# Tuning a nanobody against a mannose-6-phosphate isomerase domain protein

A site built from β-strands asks a binder to fit side chains whose backbone has little freedom to move. This one also mixes two kinds of chemistry: leucines, isoleucines and a phenylalanine lie among polar and charged groups, which are costly to pull out of water without a partner. The site belongs to the mannose-6-phosphate isomerase type II C-terminal domain-containing protein from Veillonella, and the binder is a nanobody. All structures and effects on binding described here are computed, not measured.

Target sequence: MIELKTSSVKINEIVERPWGYYRVLEWQKNYVLKHIVISINSKISLQLHLLRNELWYVYSGTGLVTLDDLKFIICPDNIILIPRNHIHRLENISNTPLQILELQEGDYIDENDIIRIDDAYGRV

Starting nanobody: EVQLVESGGGLVQPGGSLRLSCAASGRTFSRLDVAWYRQAPGKGRELVAGIVNHNILVYADSVKGRFTISRDNAKNTLYLQMNSLRPEDTAVYYCAASKKPVIIAALLDPNSFDYWGQGTLVTVSS

In silico complex, binder last:
């Protein structure tokens, strides 16, 4: 039996990225909970996912969201649904770290399920 | 049951400004997700701006920075302040409201909205 959602993900391990870091708080077959921290003057690349929905809870900081052709600002306690197949980007526009809790949900969650459209850090 | 009536359209030169109003009757506007859409001749309706989840202001990328959506709960009225108008903004502008919460991604689909006004024409030309 090949185990899906490969076990390379370690709970609470800090994963560094050019824009900040994240860590996985909980990982199950059909959902993943992450804590994401975006540094000042930083943004997560414009991207989409094919297999998962994302729910964002804003813990602290202020963000500018691009979602398809839409733009809007998010603040602490806002809750935002990012459906699968929708292009999105999250930018920190505050002078403190932007922290969100992200719940990923889907029939199959894969860390490689990412299509980067525009990456300020050269990872496209 | 909500009835929506738009006003404030007209002819304006490029670079000019207009403020659209949408008066609502029948229900408290403050509890509805609301939006402005526009339709140019021969095209489908497209989102301009919306107020969802009570306080999240959402703008189409083409109008962000030029247009401002706002709501006056005491007057039960939705507004669209349009600045730096361009010929491409020429369209019939529609006010829309929904009985159910609208997820932000669904704002791009006009079928997410239940109530529509009759529209007000904005023409931007020299």
């Amino acid at each position: 039996m090949i185990e899906l959602k490969t076990s390379s993900v370690k709970i609470n391990e800090i994963v560094e990225r050019p824009w900040g870091y994240y860590r996985v708080l909980e990982w199950q077959k059909n959902y993943v909970l992450k804590h994401i921290v975006i540094s000042i003057n930083s943004k997560i690349s414009l991207q989409l996912h094919l297999l998962r929905n994302e729910l964002w809870y804003v813990y602290s900081g202020t963000g500018l969201v691009t979602l398809d052709d839409l733009k809007f600002i998010i603040c602490p306690d806002n809750i935002i649904l990012i459906p699968r197949n929708h292009i999105h980007r999250l930018e920190n526009i505050s002078n403190t770290p932007l922290q969100i809790l992200e719940l990923q949900e889907g029939d199959y969650i894969d860390e490689n399920d990412i299509i980067r459209i525009d990456d300020a850090y050269g990872r496209v | 049951e909500v009835q929506l009536v738009e006003s404030g359209g007209g002819l304006v030169q490029p670079g000019g400004s207009l403020r659209l109003s949408c008066a609502a009757s029948g229900r408290t506007f403050s509890r509805l997700d609301v939006a402005w859409y526009r339709q140019a001749p021969g095209k489908g309706r497209e989102l301009v701006a919306g107020i969802v989840n009570h306080n999240i202001l959402v703008y189409a990328d083409s109008v962000k920075g030029r247009f401002t959506i706002s709501r006056d709960n005491a007057k039960n009225t939705l507004y669209l302040q349009m600045n730096s108008l361009r010929p491409e903004d020429t369209a019939v502008y529609y006010c829309a409201a929904s009985k159910k919460p609208v997820i932000i991604a669904a704002l791009l689909d006009p079928n997410s909205f239940d109530y529509w006004g009759q529209g007000t024409l904005v023409t931007v030309s020299s």

Numbering is sequential along each chain and follows no antibody scheme.

In the starting model, CDR2 lies against target L70, K71, F72 and N78, with help from nearby framework residues, while CDR3 reaches across target L67, D68, L70, F72, L81, P83 and H86. Each mutant is made from the incumbent, the best nanobody so far, and compared with it.

## S112G

The mutation removes the side chain of S112, a CDR3 residue with no lasting contact to the target. For the S112G mutant, the predicted strength of binding persists at about the same level. Glycine makes no lasting contact either, which suggests that the serine hydroxyl matters little. The starting design remains the incumbent.

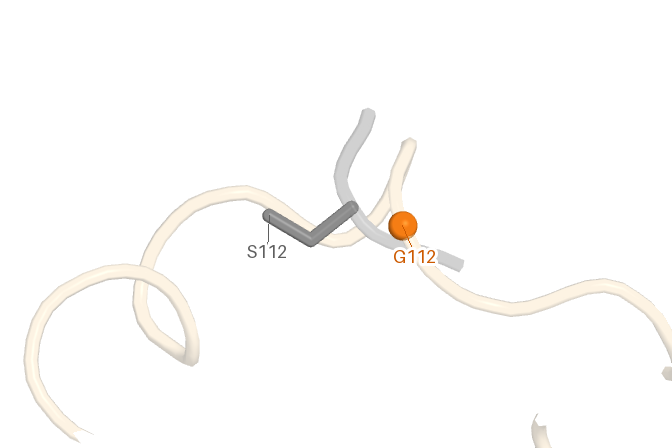
The S112G site, with the old side chain gray and the new residue orange; target residues, blue in other close-ups, are too distant to be drawn. Throughout, dashed lines are the polar contacts of just the one model drawn; the discussion ignores those that don't recur across predictions.

## I104W

In CDR3, I104 rests against target L67 and F72, and tryptophan replaces it with a broad double ring. Upon I104W, the complex is predicted to form far less readily. The mutant has no reliable modelled pose, so its contacts are unknown. A likely reason is that the space beside these target residues suits a compact, branched side chain.

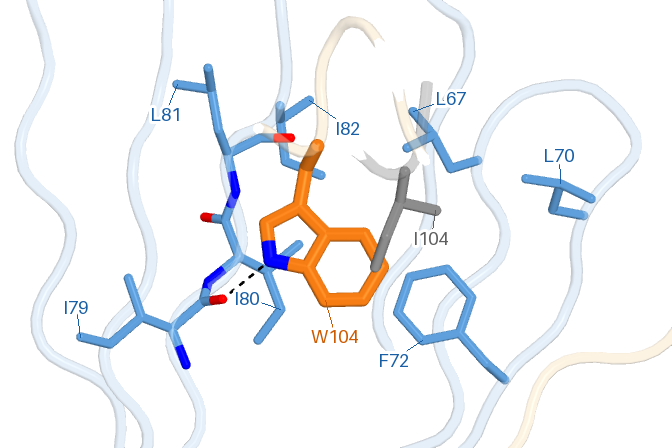
I104W among target residues including L67, L70, F72 and I80.

## N55T

N55 in CDR2 only grazes target N78. Threonine keeps the position polar but exchanges the amide for a hydroxyl and a methyl. N55T leaves predicted binding essentially unchanged. The threonine grazes N78 in turn, so this marginal contact seems not to depend on the amide. The incumbent keeps asparagine.

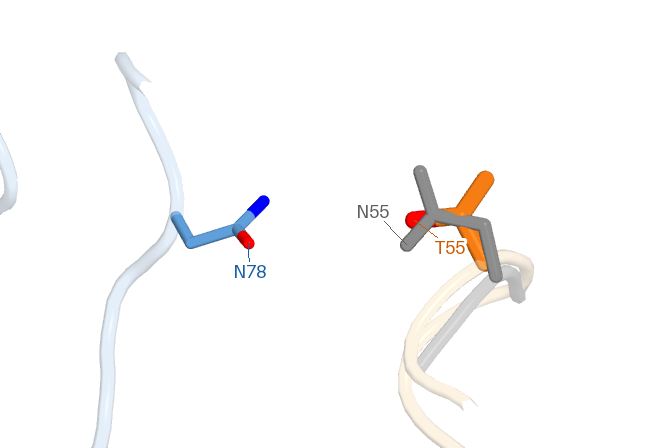
N55T beside target N78.

## V58F

V58 in CDR2 sits against target L70 and F72. What is modelled here is V58F, and it appears to impair binding. No dependable pose emerges. An aromatic ring can pair well with another phenylalanine, but only if there is room, and valine may already fill the available space.

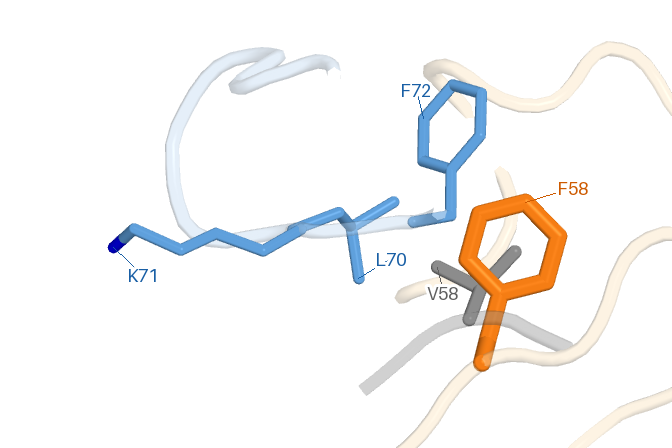
V58F with target L70, K71 and F72.

## N55S

Serine shortens nanobody residue 55, where asparagine just reaches target N78. For the N55S mutant, the computed strength of binding holds roughly steady. Serine has no consistent contact with the target. Together with the threonine result, this suggests that position 55 contributes little in the starting design, which stays the incumbent.

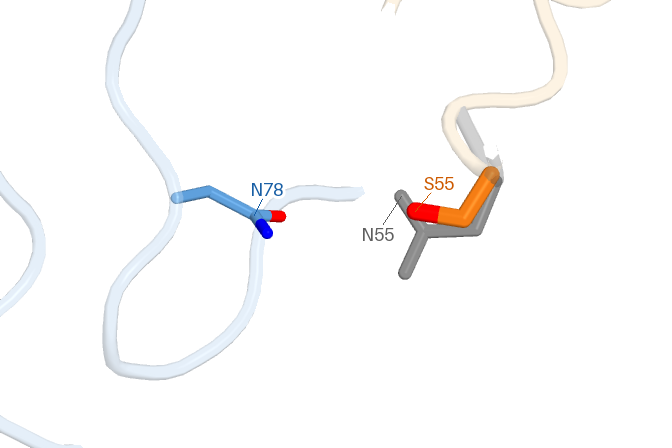
N55S near target N78.

## F113Y

This mutation adds a hydroxyl to F113, a CDR3 residue that does not steadily touch the target. Upon F113Y, the modelled complex forms much less readily. The pose becomes uncertain, and target contacts do not explain the loss. One possibility is that the phenylalanine supports the fold of CDR3 in surroundings that cannot accommodate a hydroxyl.

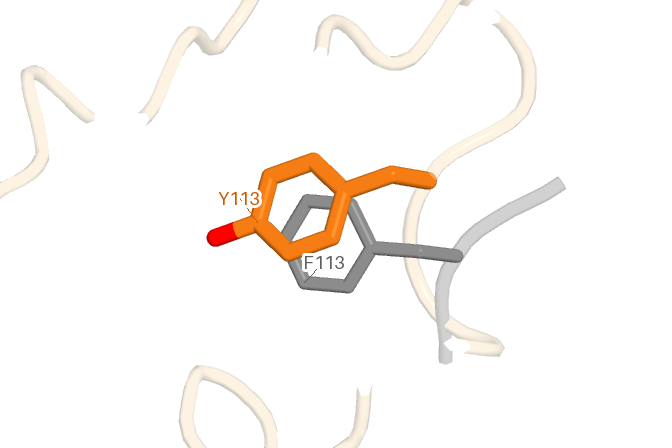
F113Y, with no target residue near enough to be drawn.

## I104M

Methionine offers a flexible, unbranched chain where nanobody I104 meets target L67 and F72. I104M weakens predicted binding, and the mutant cannot be placed reliably. Since methionine is nonpolar and similar in volume to isoleucine, shape probably matters here as well as size. Its flexibility may explain why it costs less than tryptophan.

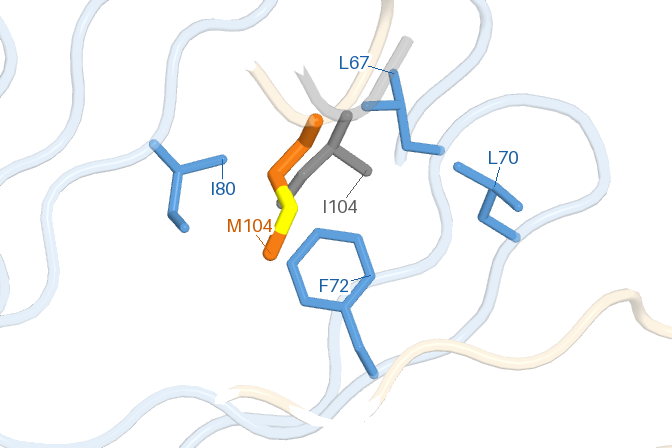
I104M with target L67, L70, F72 and I80.

## I56F

I56 in CDR2 leans on target F72 and N78. The mutation modelled in this case is I56F, and it appears to hinder binding. There is no trustworthy pose from which to read new contacts. Phenylalanine preserves the nonpolar character, so the likely difficulty is fitting a larger, flatter side chain against the strands.

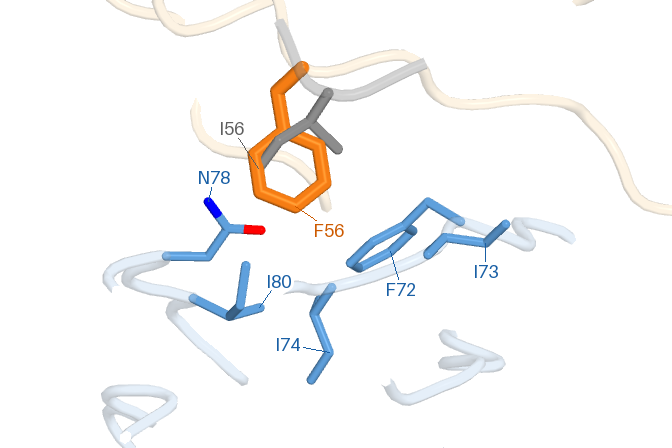
I56F among target F72, I73, I74, N78 and I80.

## V58Y

Tyrosine brings both a ring and a hydroxyl to the place where nanobody V58 touches target L70 and F72. For the V58Y mutant, the expected strength of binding shrinks sharply. The model settles on no clear arrangement. Both aromatic replacements may crowd this spot, and tyrosine may pay an extra price for putting a polar group against nonpolar neighbours.

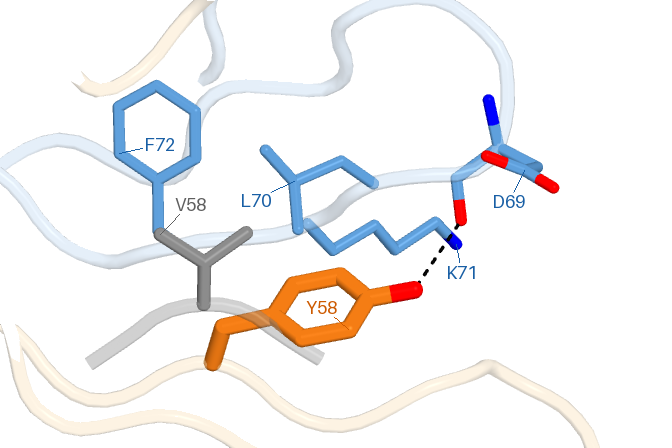
V58Y with target D69, L70, K71 and F72.

## I56D

Aspartate puts a negative charge in place of nanobody I56, the partner of target F72 and N78. Upon I56D, the complex is computed to form far less readily, with no convincing pose. The mutation probably gives up nonpolar packing while asking a carboxylate to shed water beside a phenylalanine, a worse bargain than the bulky but nonpolar I56F.

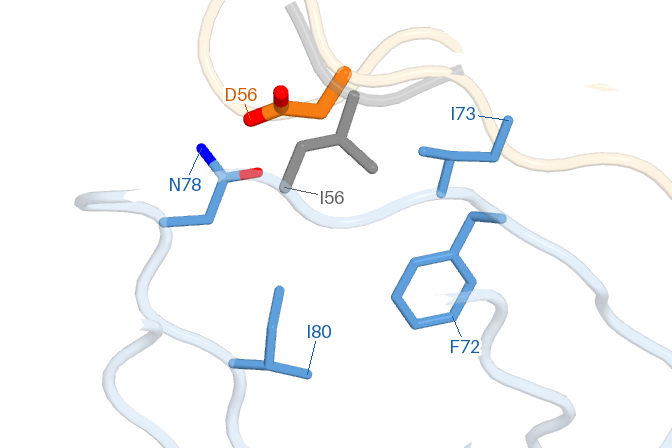
I56D laid onto the incumbent's pose, with target F72, I73, N78 and I80.

## L107Y

L107 in CDR3 makes only glancing contact with target L70, and tyrosine offers a longer reach. L107Y greatly weakens binding in the prediction. The mutant's placement is unresolved, and so faint an original contact hardly accounts for the loss. Leucine may instead help to hold the loop in shape.

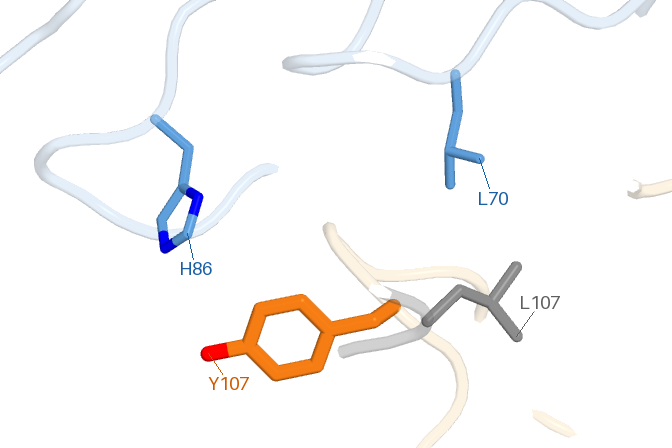
L107Y near target L70 and H86.

## L107P

Proline now replaces the same leucine at the fringe of target L70. As modelled, L107P appears to impair binding severely, again without a reliable pose. Proline restricts the backbone and removes its amide hydrogen. That two such different replacements both fare badly is consistent with a structural role for leucine within CDR3.

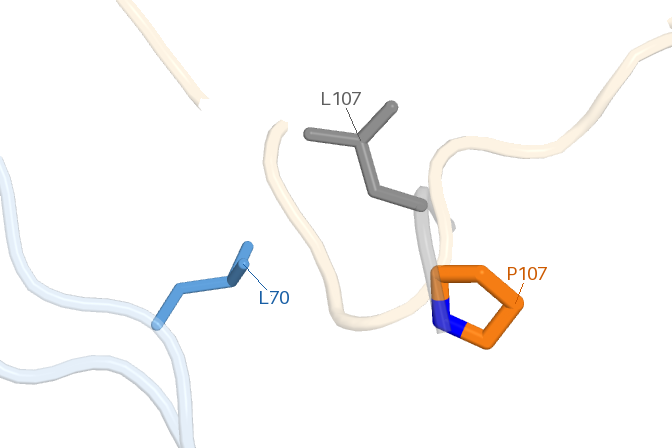
L107P beside target L70.

## L57V

L57 lies between I56 and V58 in CDR2 and only brushes target K71 and F72. For the L57V mutant, the predicted strength of binding grows, and it becomes the incumbent.

Valine itself merely brushes F72, but contacts shift around it. Nanobody N55 gains a hydrogen bond to target N78, I56 reaches target I80, and A105 meets target L67. In exchange, nanobody L47 leaves target L70, and the backbone hydrogen bonds from Y59 to target K71 and from D61 to target D69 disappear. Valine branches at its β-carbon and favors an extended backbone, so it may act indirectly by changing how CDR2 sits.

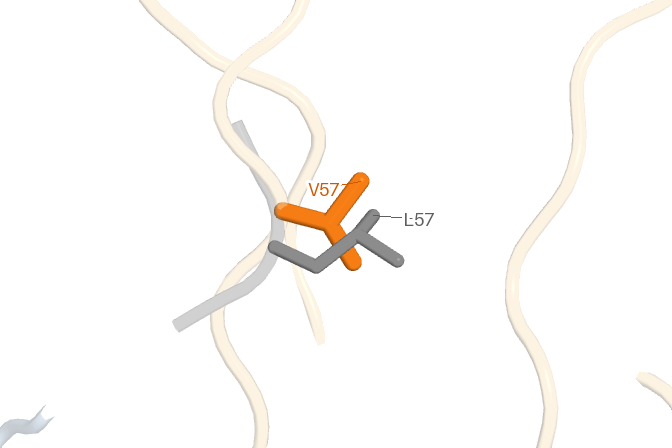
L57V, with no target residue close enough to appear.

## I103L

In the incumbent carrying L57V, CDR3 residue I103 presses on target L81. Leucine has the same atoms but branches one carbon farther out. Upon I103L, the complex is predicted to form much less readily. No pose is dependable enough to show why. The position of the branch may matter for the fit against L81, for the local backbone shape, or for both.

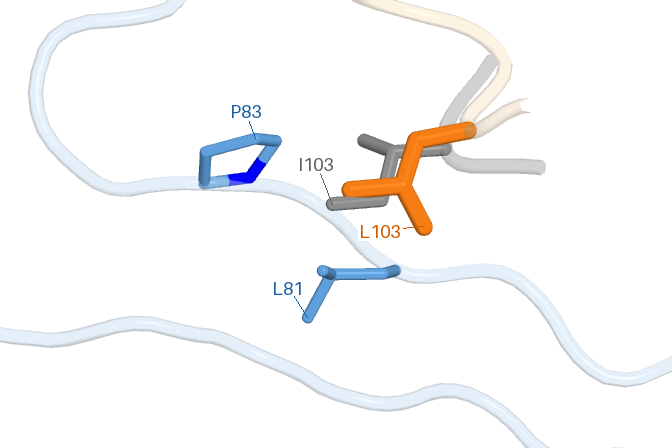
I103L with target L81 and P83.

## A106Y

A106 in CDR3 has no consistent target contact, and tyrosine extends its methyl group with a phenol ring. A106Y greatly strengthens predicted binding and joins L57V in the incumbent.

The new side chain lies against target P83 and H86, while nanobody I56 loses its contact with target I80. Aromatic rings pack well against proline and histidine. The gain probably comes from covering surface that alanine could not reach, without replacing a side chain already fitted to the target.

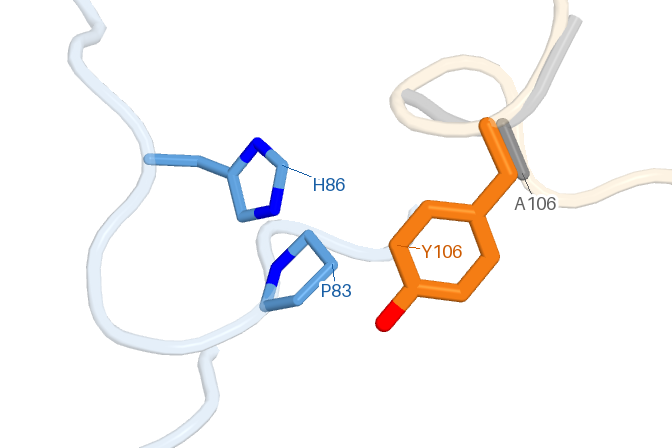
A106Y with target P83 and H86.

## I56T

Nanobody I56 still contacts target F72 and N78. Threonine keeps its β-branch but is smaller and polar. What is modelled is I56T, and it appears to impair binding greatly, leaving the pose uncertain. Branching alone is evidently insufficient. Taken with phenylalanine and aspartate, this points to a need for a nonpolar side chain of about isoleucine's size.

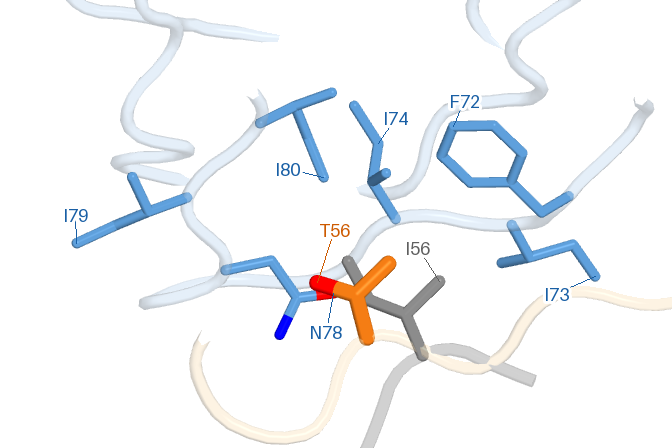
I56T among target residues including F72, N78 and I80.

## I104F

Phenylalanine places a single flat ring where nanobody I104 meets target L67 and F72. For the I104F mutant, the computed strength of binding shrinks steeply, and no credible pose is found. With tryptophan and methionine also disfavored in the starting design, the simplest inference is that this position depends on isoleucine's compact shape.

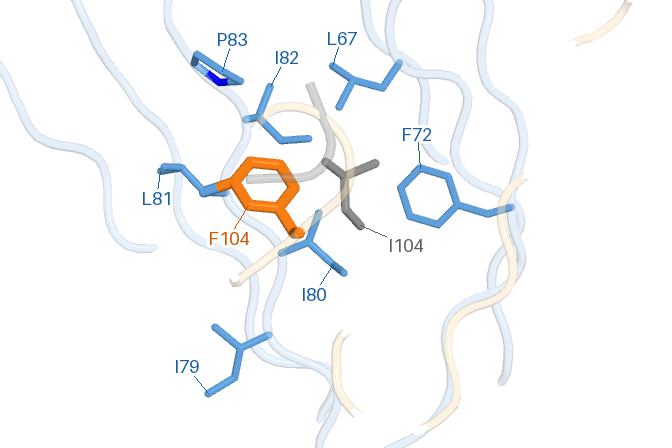
I104F among target residues including L67, F72, I80 and L81.

## L108K

CDR3 residue L108 touches target D68 and L70 in the starting model but has no stable target contact in the incumbent. Lysine gives it a longer chain with a positive tip. L108K strengthens predicted binding and is carried forward.

K108 forms a salt bridge with target D69, while nanobody L107 loses contact with target L70. The likely benefit is that an underused nonpolar side chain becomes a charge partner for an acidic loop.

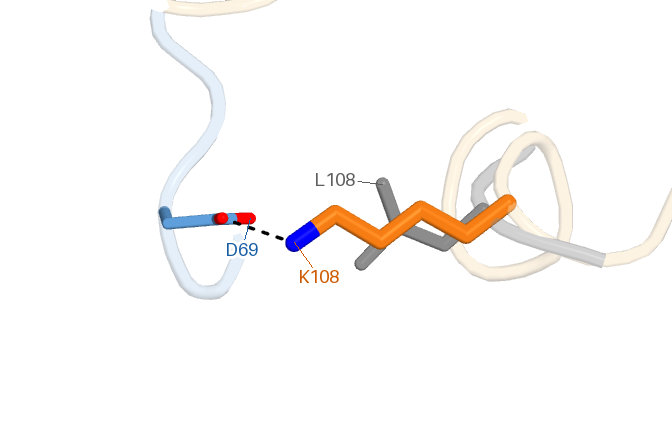
L108K beside target D69.

## L57V+A106Y+L108K

The best design overall carries L57V+A106Y+L108K and is predicted to bind far better than the start, with a confidently modelled interface.

Final nanobody: EVQLVESGGGLVQPGGSLRLSCAASGRTFSRLDVAWYRQAPGKGRELVAGIVNHNIVVYADSVKGRFTISRDNAKNTLYLQMNSLRPEDTAVYYCAASKKPVIIAYLKDPNSFDYWGQGTLVTVSS

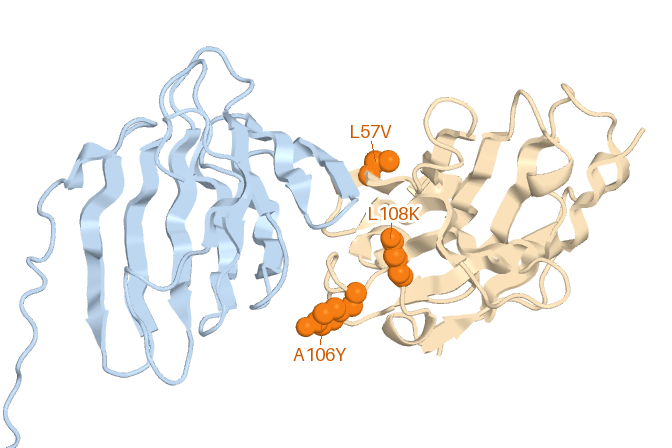
The whole final complex, with the target pale blue, the nanobody pale orange and the side chains of L57V+A106Y+L108K as orange spheres.

## What this target wants from a binder

The predictions favor a core of compact, β-branched, nonpolar side chains: nanobody I56 on target F72 and N78, V58 on target L70 and F72, I103 on target L81, and I104 on target L67 and F72. Valine is also preferred to leucine at nanobody position 57, although it scarcely touches the target.

Around that core, the models favor chemistry matched to each neighbour. Nanobody A105 fits against target L67, P83 and H86. An aromatic ring at 106 covers target P83, its one steady partner in the final model, and a positive charge at 108 pairs with target D69, which also lies near the like-charged nanobody D61. Nanobody N53 forms hydrogen bonds to target N78 and the backbone of target I79. Nanobody N55 bonds to N78 too, though serine and threonine serve about as well in the starting design.

The predictions argue against aromatic rings at nanobody positions 56, 58 and 104, polar or acidic residues at 56, and even the modest changes of shape in I103L and I104M. They also favor keeping L107 and F113, since a residue with little target contact is not necessarily free to change. On this site, the favored approach is to preserve the fitted core and its possible supports, and to add contacts to the target's flanking loops.